The target is a DUF5615 domain-containing protein from the Bacteroidota/Chlorobiota group.

Target sequence: MKIVADESVDYEIVTSLRKNDYIVLAIDELMKSADDERVLNFALQENSMLITEDKDFGELVYRLKKAHLGIVLIRLSGLDSKSKSEIVIKSFKENFEIMKNSFSVISPNLTRIKK

Starting binder sequence: QSRVIIRMKDFTPEERTLSRAIYKEVQPIFYGGEPPEIDEDDIFIFTDEDEANKFLKLLRKKLKKKQ

The predicted pose of the binder on its target:
Amino acid sequence: MKIVADESVDYEIVTSLRKNDYIVLAIDELMKSADDERVLNFALQENSMLITEDKDFGELVYRLKKAHLGIVLIRLSGLDSKSKSEIVIKSFKENFEIMKNSFSVISPNLTRIKK
Amino acid sequence: QSRVIIRMKDFTPEERTLSRAIYKEVQPIFYGGEPPEIDEDDIFIFTDEDEANKFLKLLRKKLKKKQ
């Protein structure tokens, strides 16, 4: 399973995931001016989880009932890029299988997963 | 360090309500535009035992005030 990173994701996180053998499709590298629904549909088409720092993706999933293979909301604002990356990598290594087909929120000391 | 998994479905409805209050206290920016409210489908995964124990201590404290 691949990972799609929307334009909101700190690029250090993208780089760190790639160094840890995850296949990351970064929206900033692939398309311009994509809206959130197009990004979500692209992740579905590419058999991928979607990672984002933009909280508005919750709206698409829970109000608009849009299909997905897993959404990971990264809520690590206030931390530097290196610290964010370390937390994201640790959570992915420990929780990847649980985060599939789920809406997940990564915080500094807690990952919330809604099945 | 071993992660600790707490499943909301193992809590009573009151414990889930208090867990939501605790979550809002530690994640205040997250509350205003966030995913659906915490319910029995939620799983909390803490990075280690110390973080899980801090959460449980706060939960027990709030339960005592309700008794």

Every structure and binding effect described here is computed, not measured.

## Variant 1

Is predicted binding better or worse with Y23R+F46L in the binder?

Result: Much worse, most likely. The comparison is with the baseline, the best design so far, which changes only when a variant beats it. Y23, in the binder's first helix, lies against target L110 and R112, and F46, in its second strand, also touches target L110. The variant has no reliable docked structure, perhaps because it removes aromatic cover and puts a positive charge near target R112.

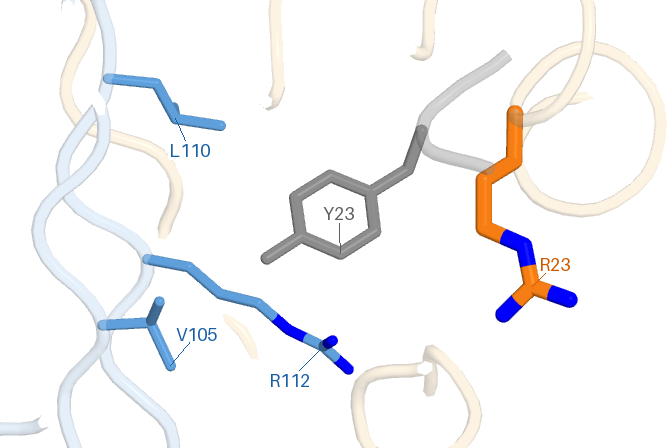
Binder Y23R near target V105, L110 and R112, with the old side chain gray, the new one orange and target residues blue. In every panel, a dashed line is a polar contact in that particular model; the discussion ignores those that don't recur across predictions.

## Variant 2

Does predicted binding survive I45T+E51K intact?

Result: No, it weakens sharply. Binder I45 rests on target N95 and I113 while its backbone pairs with target T111. Binder E51, in the second helix, touches target N109. The variant's position on the target is uncertain. Threonine, smaller and more polar, may fill the isoleucine's place poorly, though the lysine could also contribute.

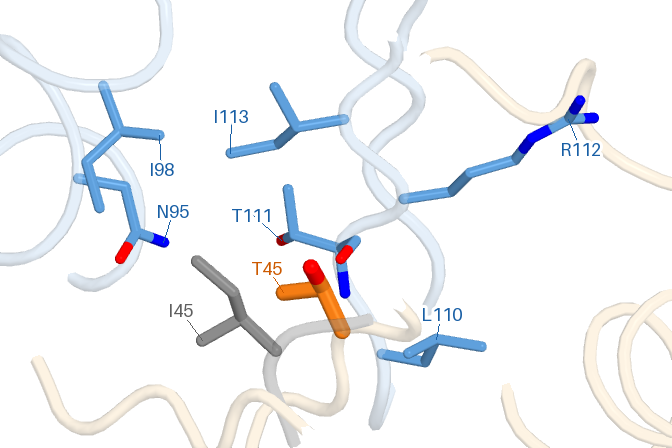
Binder I45T, overlaid on the baseline pose, near target N95, T111 and I113.

## Variant 3

Evaluate I43Q+I45A: is the predicted binder better, worse or equivalent?

Result: Far worse. Both binder isoleucines belong to the strand that pairs with the target's. I43 bonds backbone to backbone with target I113 and leans on target K115. No dependable complex emerges. Glutamine and alanine can still make backbone bonds, but they offer less hydrophobic bulk and favor strands less, which may undermine the pairing.

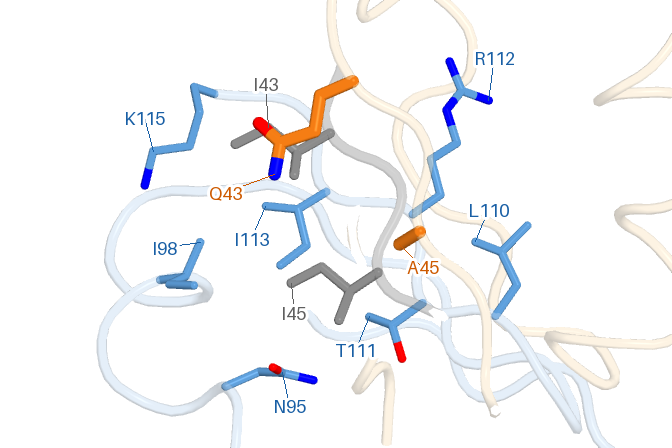
Binder I43Q+I45A, overlaid on the baseline pose, near target N95, I113 and K115.

## Variant 4

Would R3N+E34R be expected to bind less well than the baseline?

Result: Yes, less well. R3, in the binder's first strand, lies along target E94 and hydrogen-bonds to its backbone and to target N95. The shorter asparagine keeps only a hydrogen bond to target E94, so lost reach is a plausible cause. Binder loop position 34 makes no lasting contact before or after.

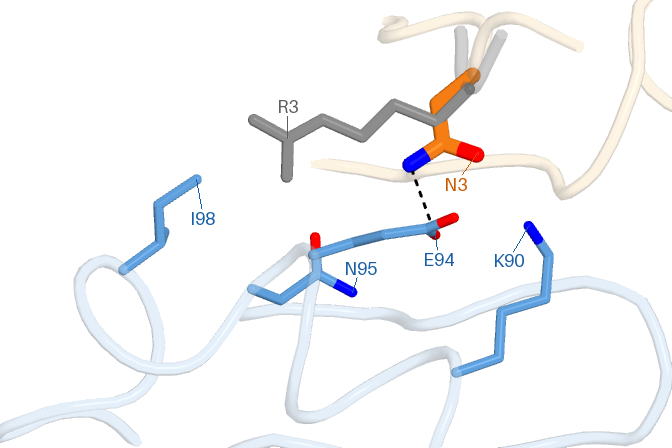
Binder R3N near target E94 and N95.

## Variant 5

Does I38F+F46M make predicted binding better or worse?

Result: Much worse, most likely. Binder loop residue I38 only grazes target R112, while binder F46 sits against target L110. The variant cannot be placed with confidence. A bulky ring may crowd the loop, or flexible methionine may cover the leucine less well.

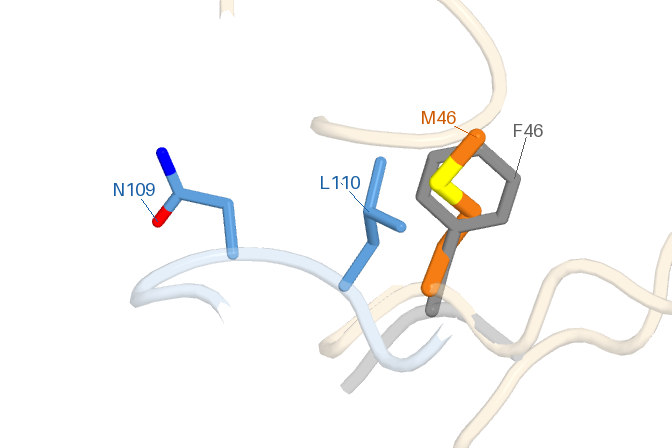
Binder F46M near target N109 and L110.

## Variant 6

Does binding come through R3F+F46L intact in the prediction?

Result: No, it weakens. The binding arrangement becomes uncertain. Phenylalanine cannot supply the side-chain hydrogen bonds that binder R3 gives target E94 and N95, and leucine again replaces the ring beside target L110. Either change could be responsible.

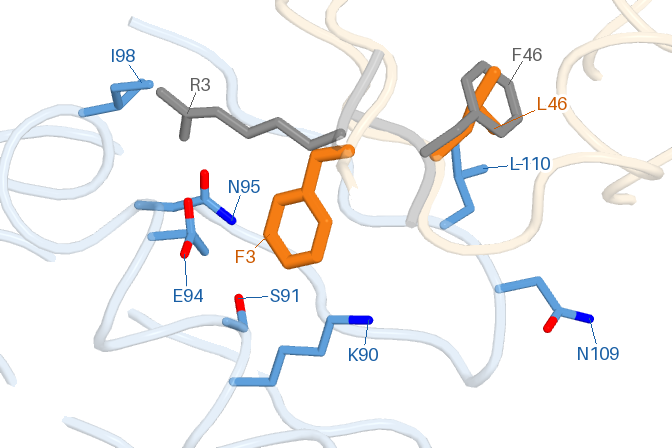
Binder R3F+F46L near target E94, N95 and L110.

## Variant 7

Evaluate F44K+I45L: a better, worse or equivalent binder in the model?

Result: Far worse. Binder F44 spans target L110 and R112, and lysine would bring like charges together there. Leucine keeps binder position 45 hydrophobic but loses the beta branching that suits a strand. With no trustworthy complex, both explanations remain inferences.

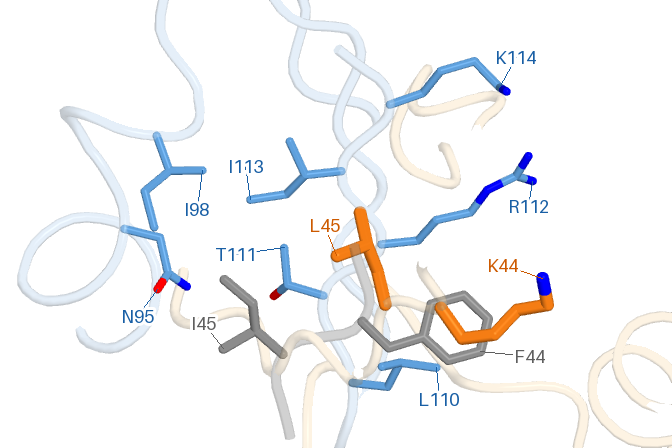
Binder F44K+I45L, overlaid on the baseline pose, near target L110, R112 and I113.

## Variant 8

Is F44E+E51K predicted to bind less well than the baseline?

Result: Yes, far less well. Glutamate at binder position 44 could in principle attract target R112, yet no convincing docking results. With both charges faring poorly here, hydrophobic cover for target L110 may matter more than charge. The lysine replacing binder E51 beside target N109 clouds that reading.

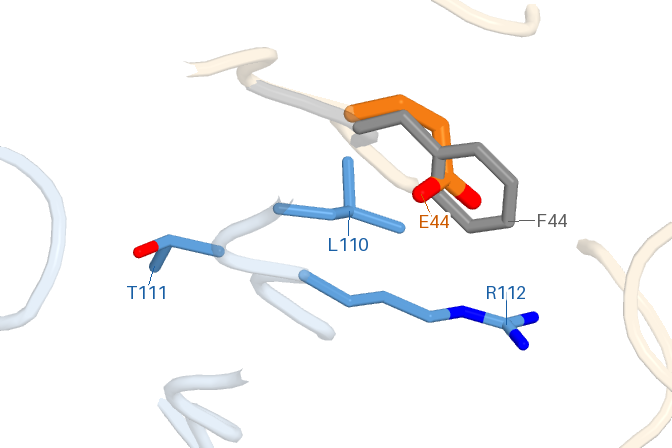
Binder F44E near target L110, T111 and R112.

## Variant 9

Which way does predicted binding move with R3L+D39E?

Result: It gets much worse, most likely. Leucine cannot reproduce binder R3's hydrogen bonds to target E94 and N95. Binder loop residue D39 forms a salt bridge with target K114, and glutamate keeps the charge but extends it farther. The modelled complex is too uncertain to show whether that bridge survives.

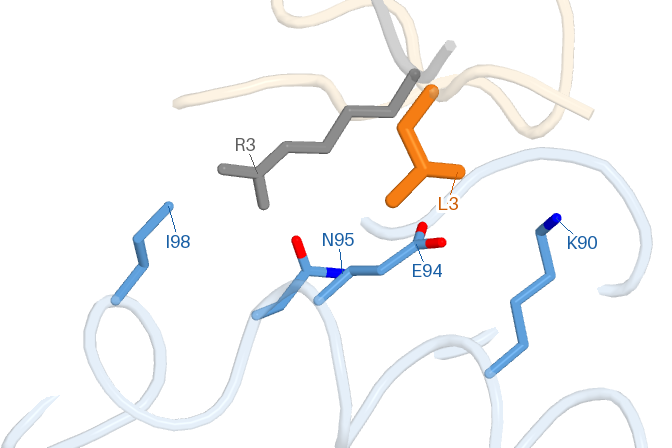
Binder R3L near target E94 and N95.

## Variant 10

Does predicted binding stay intact with F44Y+E51Y?

Result: No, it weakens. Binder Y44 still covers target L110 and R112, Y51 adds a hydrogen bond to target N109, and P36 gains contact with target R112. However, binder D41 loses its backbone bond to target K115. That loss at the end of the strand pairing may outweigh the gains.

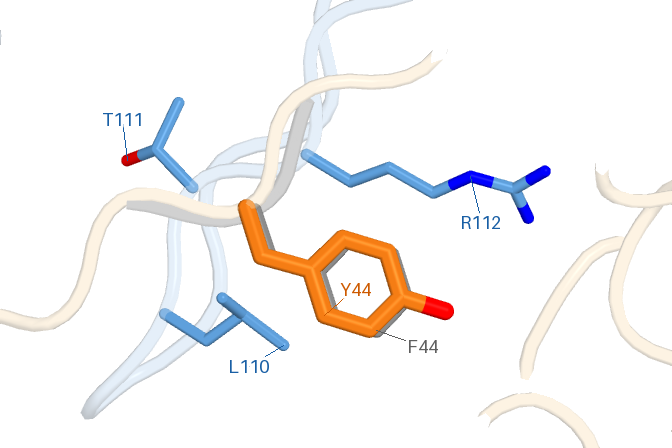
Binder F44Y near target L110, T111 and R112.

## Variant 11

Evaluate F30M+E34D: is the binder expected to be better, worse or equivalent?

Result: Better. In the binder's long loop, F30 lies against target R75, whereas M30 only brushes target K55, R75 and S77. Binder E34 has no persistent contact, but the shorter D34 forms a salt bridge with target R75, and binder P35 gains contact with target K114. The bridge plausibly helps, though removing the ring may be what gives it room. Both substitutions enter the baseline.

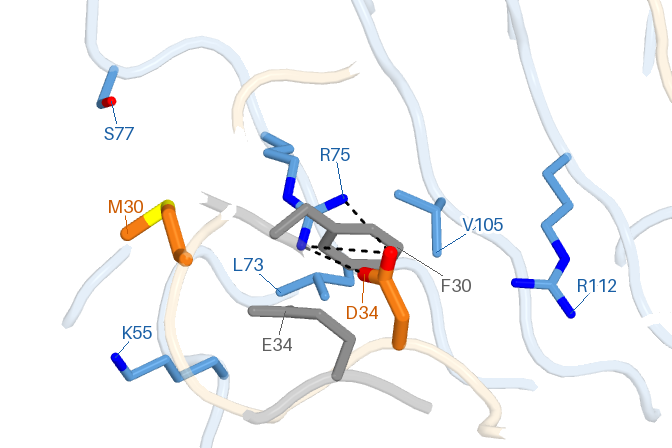
Binder F30M+E34D near target K55, R75 and S77.

## Variant 12

Would Y31F+I45T be expected to bind less well than the new baseline?

Result: Yes, far less well. Binder loop position 31 trades a backbone hydrogen bond to target K55 for contact with target E59. Binder T45 keeps the pairing with target T111 and adds a hydrogen bond to target N95, while binder T47 gains contact with target K90. But binder D34 loses its bridge to target R75, and binder P35 leaves target Y62 and F103. A displaced loop may therefore explain the decline.

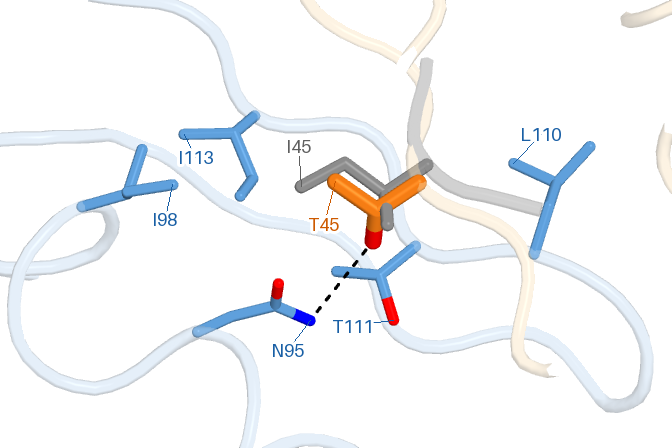
Binder I45T near target N95, T111 and I113.

## Variant 13

Is predicted binding better or worse with D39Q+D41N?

Result: Much worse, most likely. Binder Q39 merely skims target Y62 and K114, without the salt bridge. Binder N41 touches target K115 but no longer bonds to its backbone. Although binder Y31 gains contact with target R75, the D34 bridge and P35's contacts with target Y62 and F103 disappear. Removing negative charge beside target lysines seems to unsettle the whole loop.

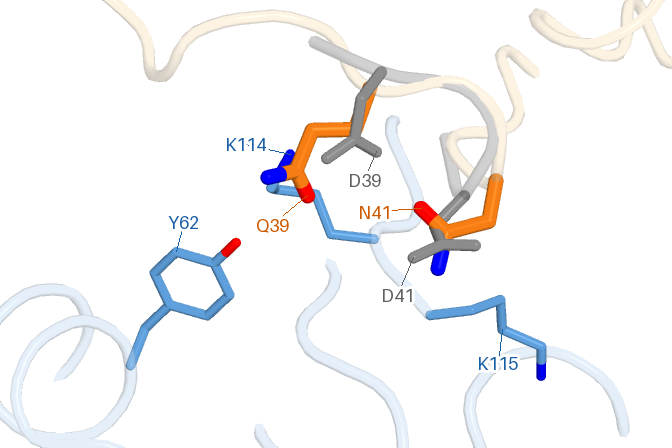
Binder D39Q+D41N near target Y62, K114 and K115.

## Variant 14

Does predicted binding survive Q27N+I29L intact?

Result: Yes, and it improves. In the binder's loop, N27 keeps glutamine's hydrogen bond to target S107 with a shorter side chain. Binder I29 grazes target R75, while L29 shows no consistent contact in this model. These contacts do not explain the gain. Both substitutions are carried forward.

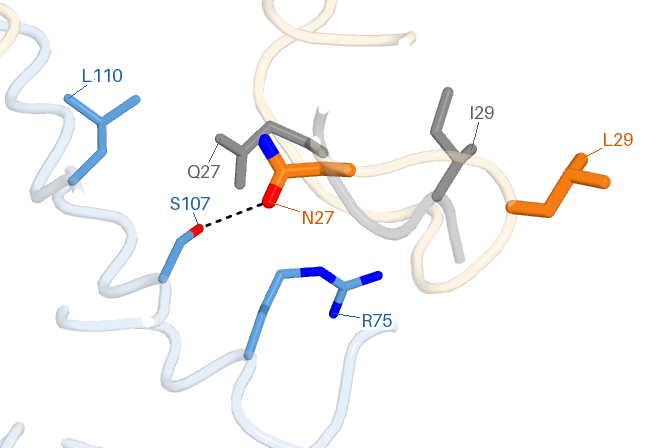
Binder Q27N+I29L near target R75, S107 and L110.

## Variant 15

Evaluate E51A+K66L: is the modelled binder better, worse or equivalent?

Result: Better. Both positions lie in the binder's second helix. A51 makes less contact with target N109 than glutamate does, and position 66 has no stable target contact either way. Alanine and leucine favor helices, so the benefit may lie in the binder's own fold. Both join the baseline.

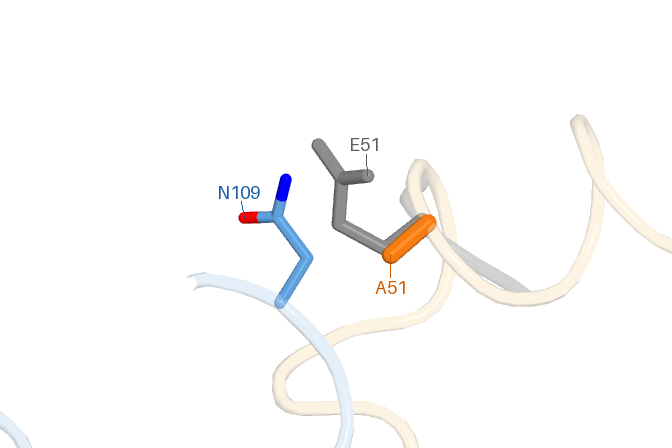
Binder E51A near target N109.

## Variant 16

Is P28G+P35V predicted to bind less well than the baseline?

Result: Yes, less well. Binder position 28 loses its faint contact with target R75. Binder P35 nestles against target Y62, F103 and K114 and bonds through its backbone to target R112, whereas V35 only brushes target E59 and F103. Binder P36 takes over the F103 contact and R112 bond, and binder T47 reaches target K90, but binder D34 loses target R75 and V105. The prolines probably help hold the loop in shape.

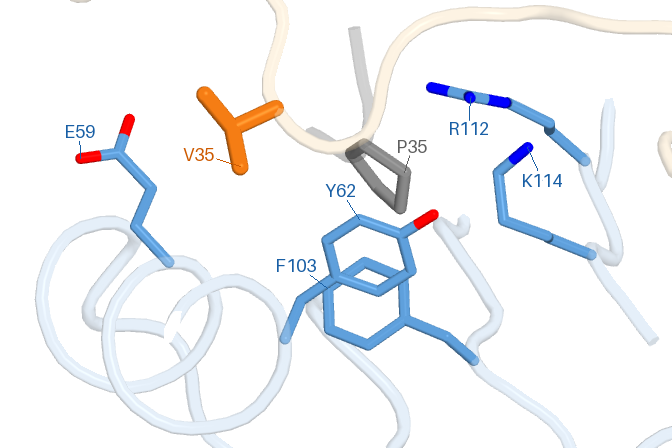
Binder P35V near target Y62, F103, R112 and K114.

## What the predictions favor

The best design is variant 15, which carries Q27N+I29L+F30M+E34D+E51A+K66L. It is predicted to bind far better than the starting design, with a confidently modelled interface.

Final binder sequence: QSRVIIRMKDFTPEERTLSRAIYKEVNPLMYGGDPPEIDEDDIFIFTDEDAANKFLKLLRKKLKKLQ

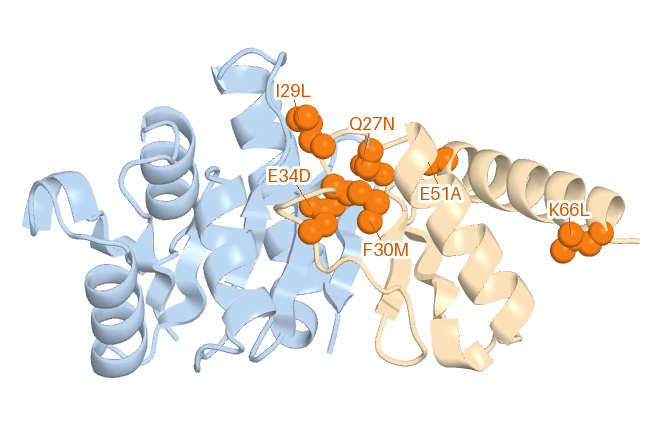
The final complex, with the target pale blue, the binder pale orange and side chains that differ from the start as orange spheres.

Substitutions always come in pairs here, so preferences at single positions are inferences. The predictions favor a binder strand whose backbone, at D41, I43, I45 and T47, pairs with target K115, I113, T111 and N109. They favor isoleucine at binder positions 43 and 45, and aromatic rings at Y23, F44 and F46 over target L110 and R112.

Around this core, acidic binder residues suit the target's basic ones: D34 meets target R75, D39 meets target K114, and D42 meets target R112 and K114. Binder P35 fits against target Y62 and F103, a small amide at N27 serves target S107, and the long R3 reaches target E94 and N95. In the final model, binder L29 also makes a backbone hydrogen bond to target R75.

The predictions argue against putting polar or charged side chains in the strand's hydrophobic positions, replacing binder R3, neutralizing the loop's aspartates, or removing its prolines. An added hydrogen bond is no guarantee of improvement when the strand pairing or loop loses contacts elsewhere.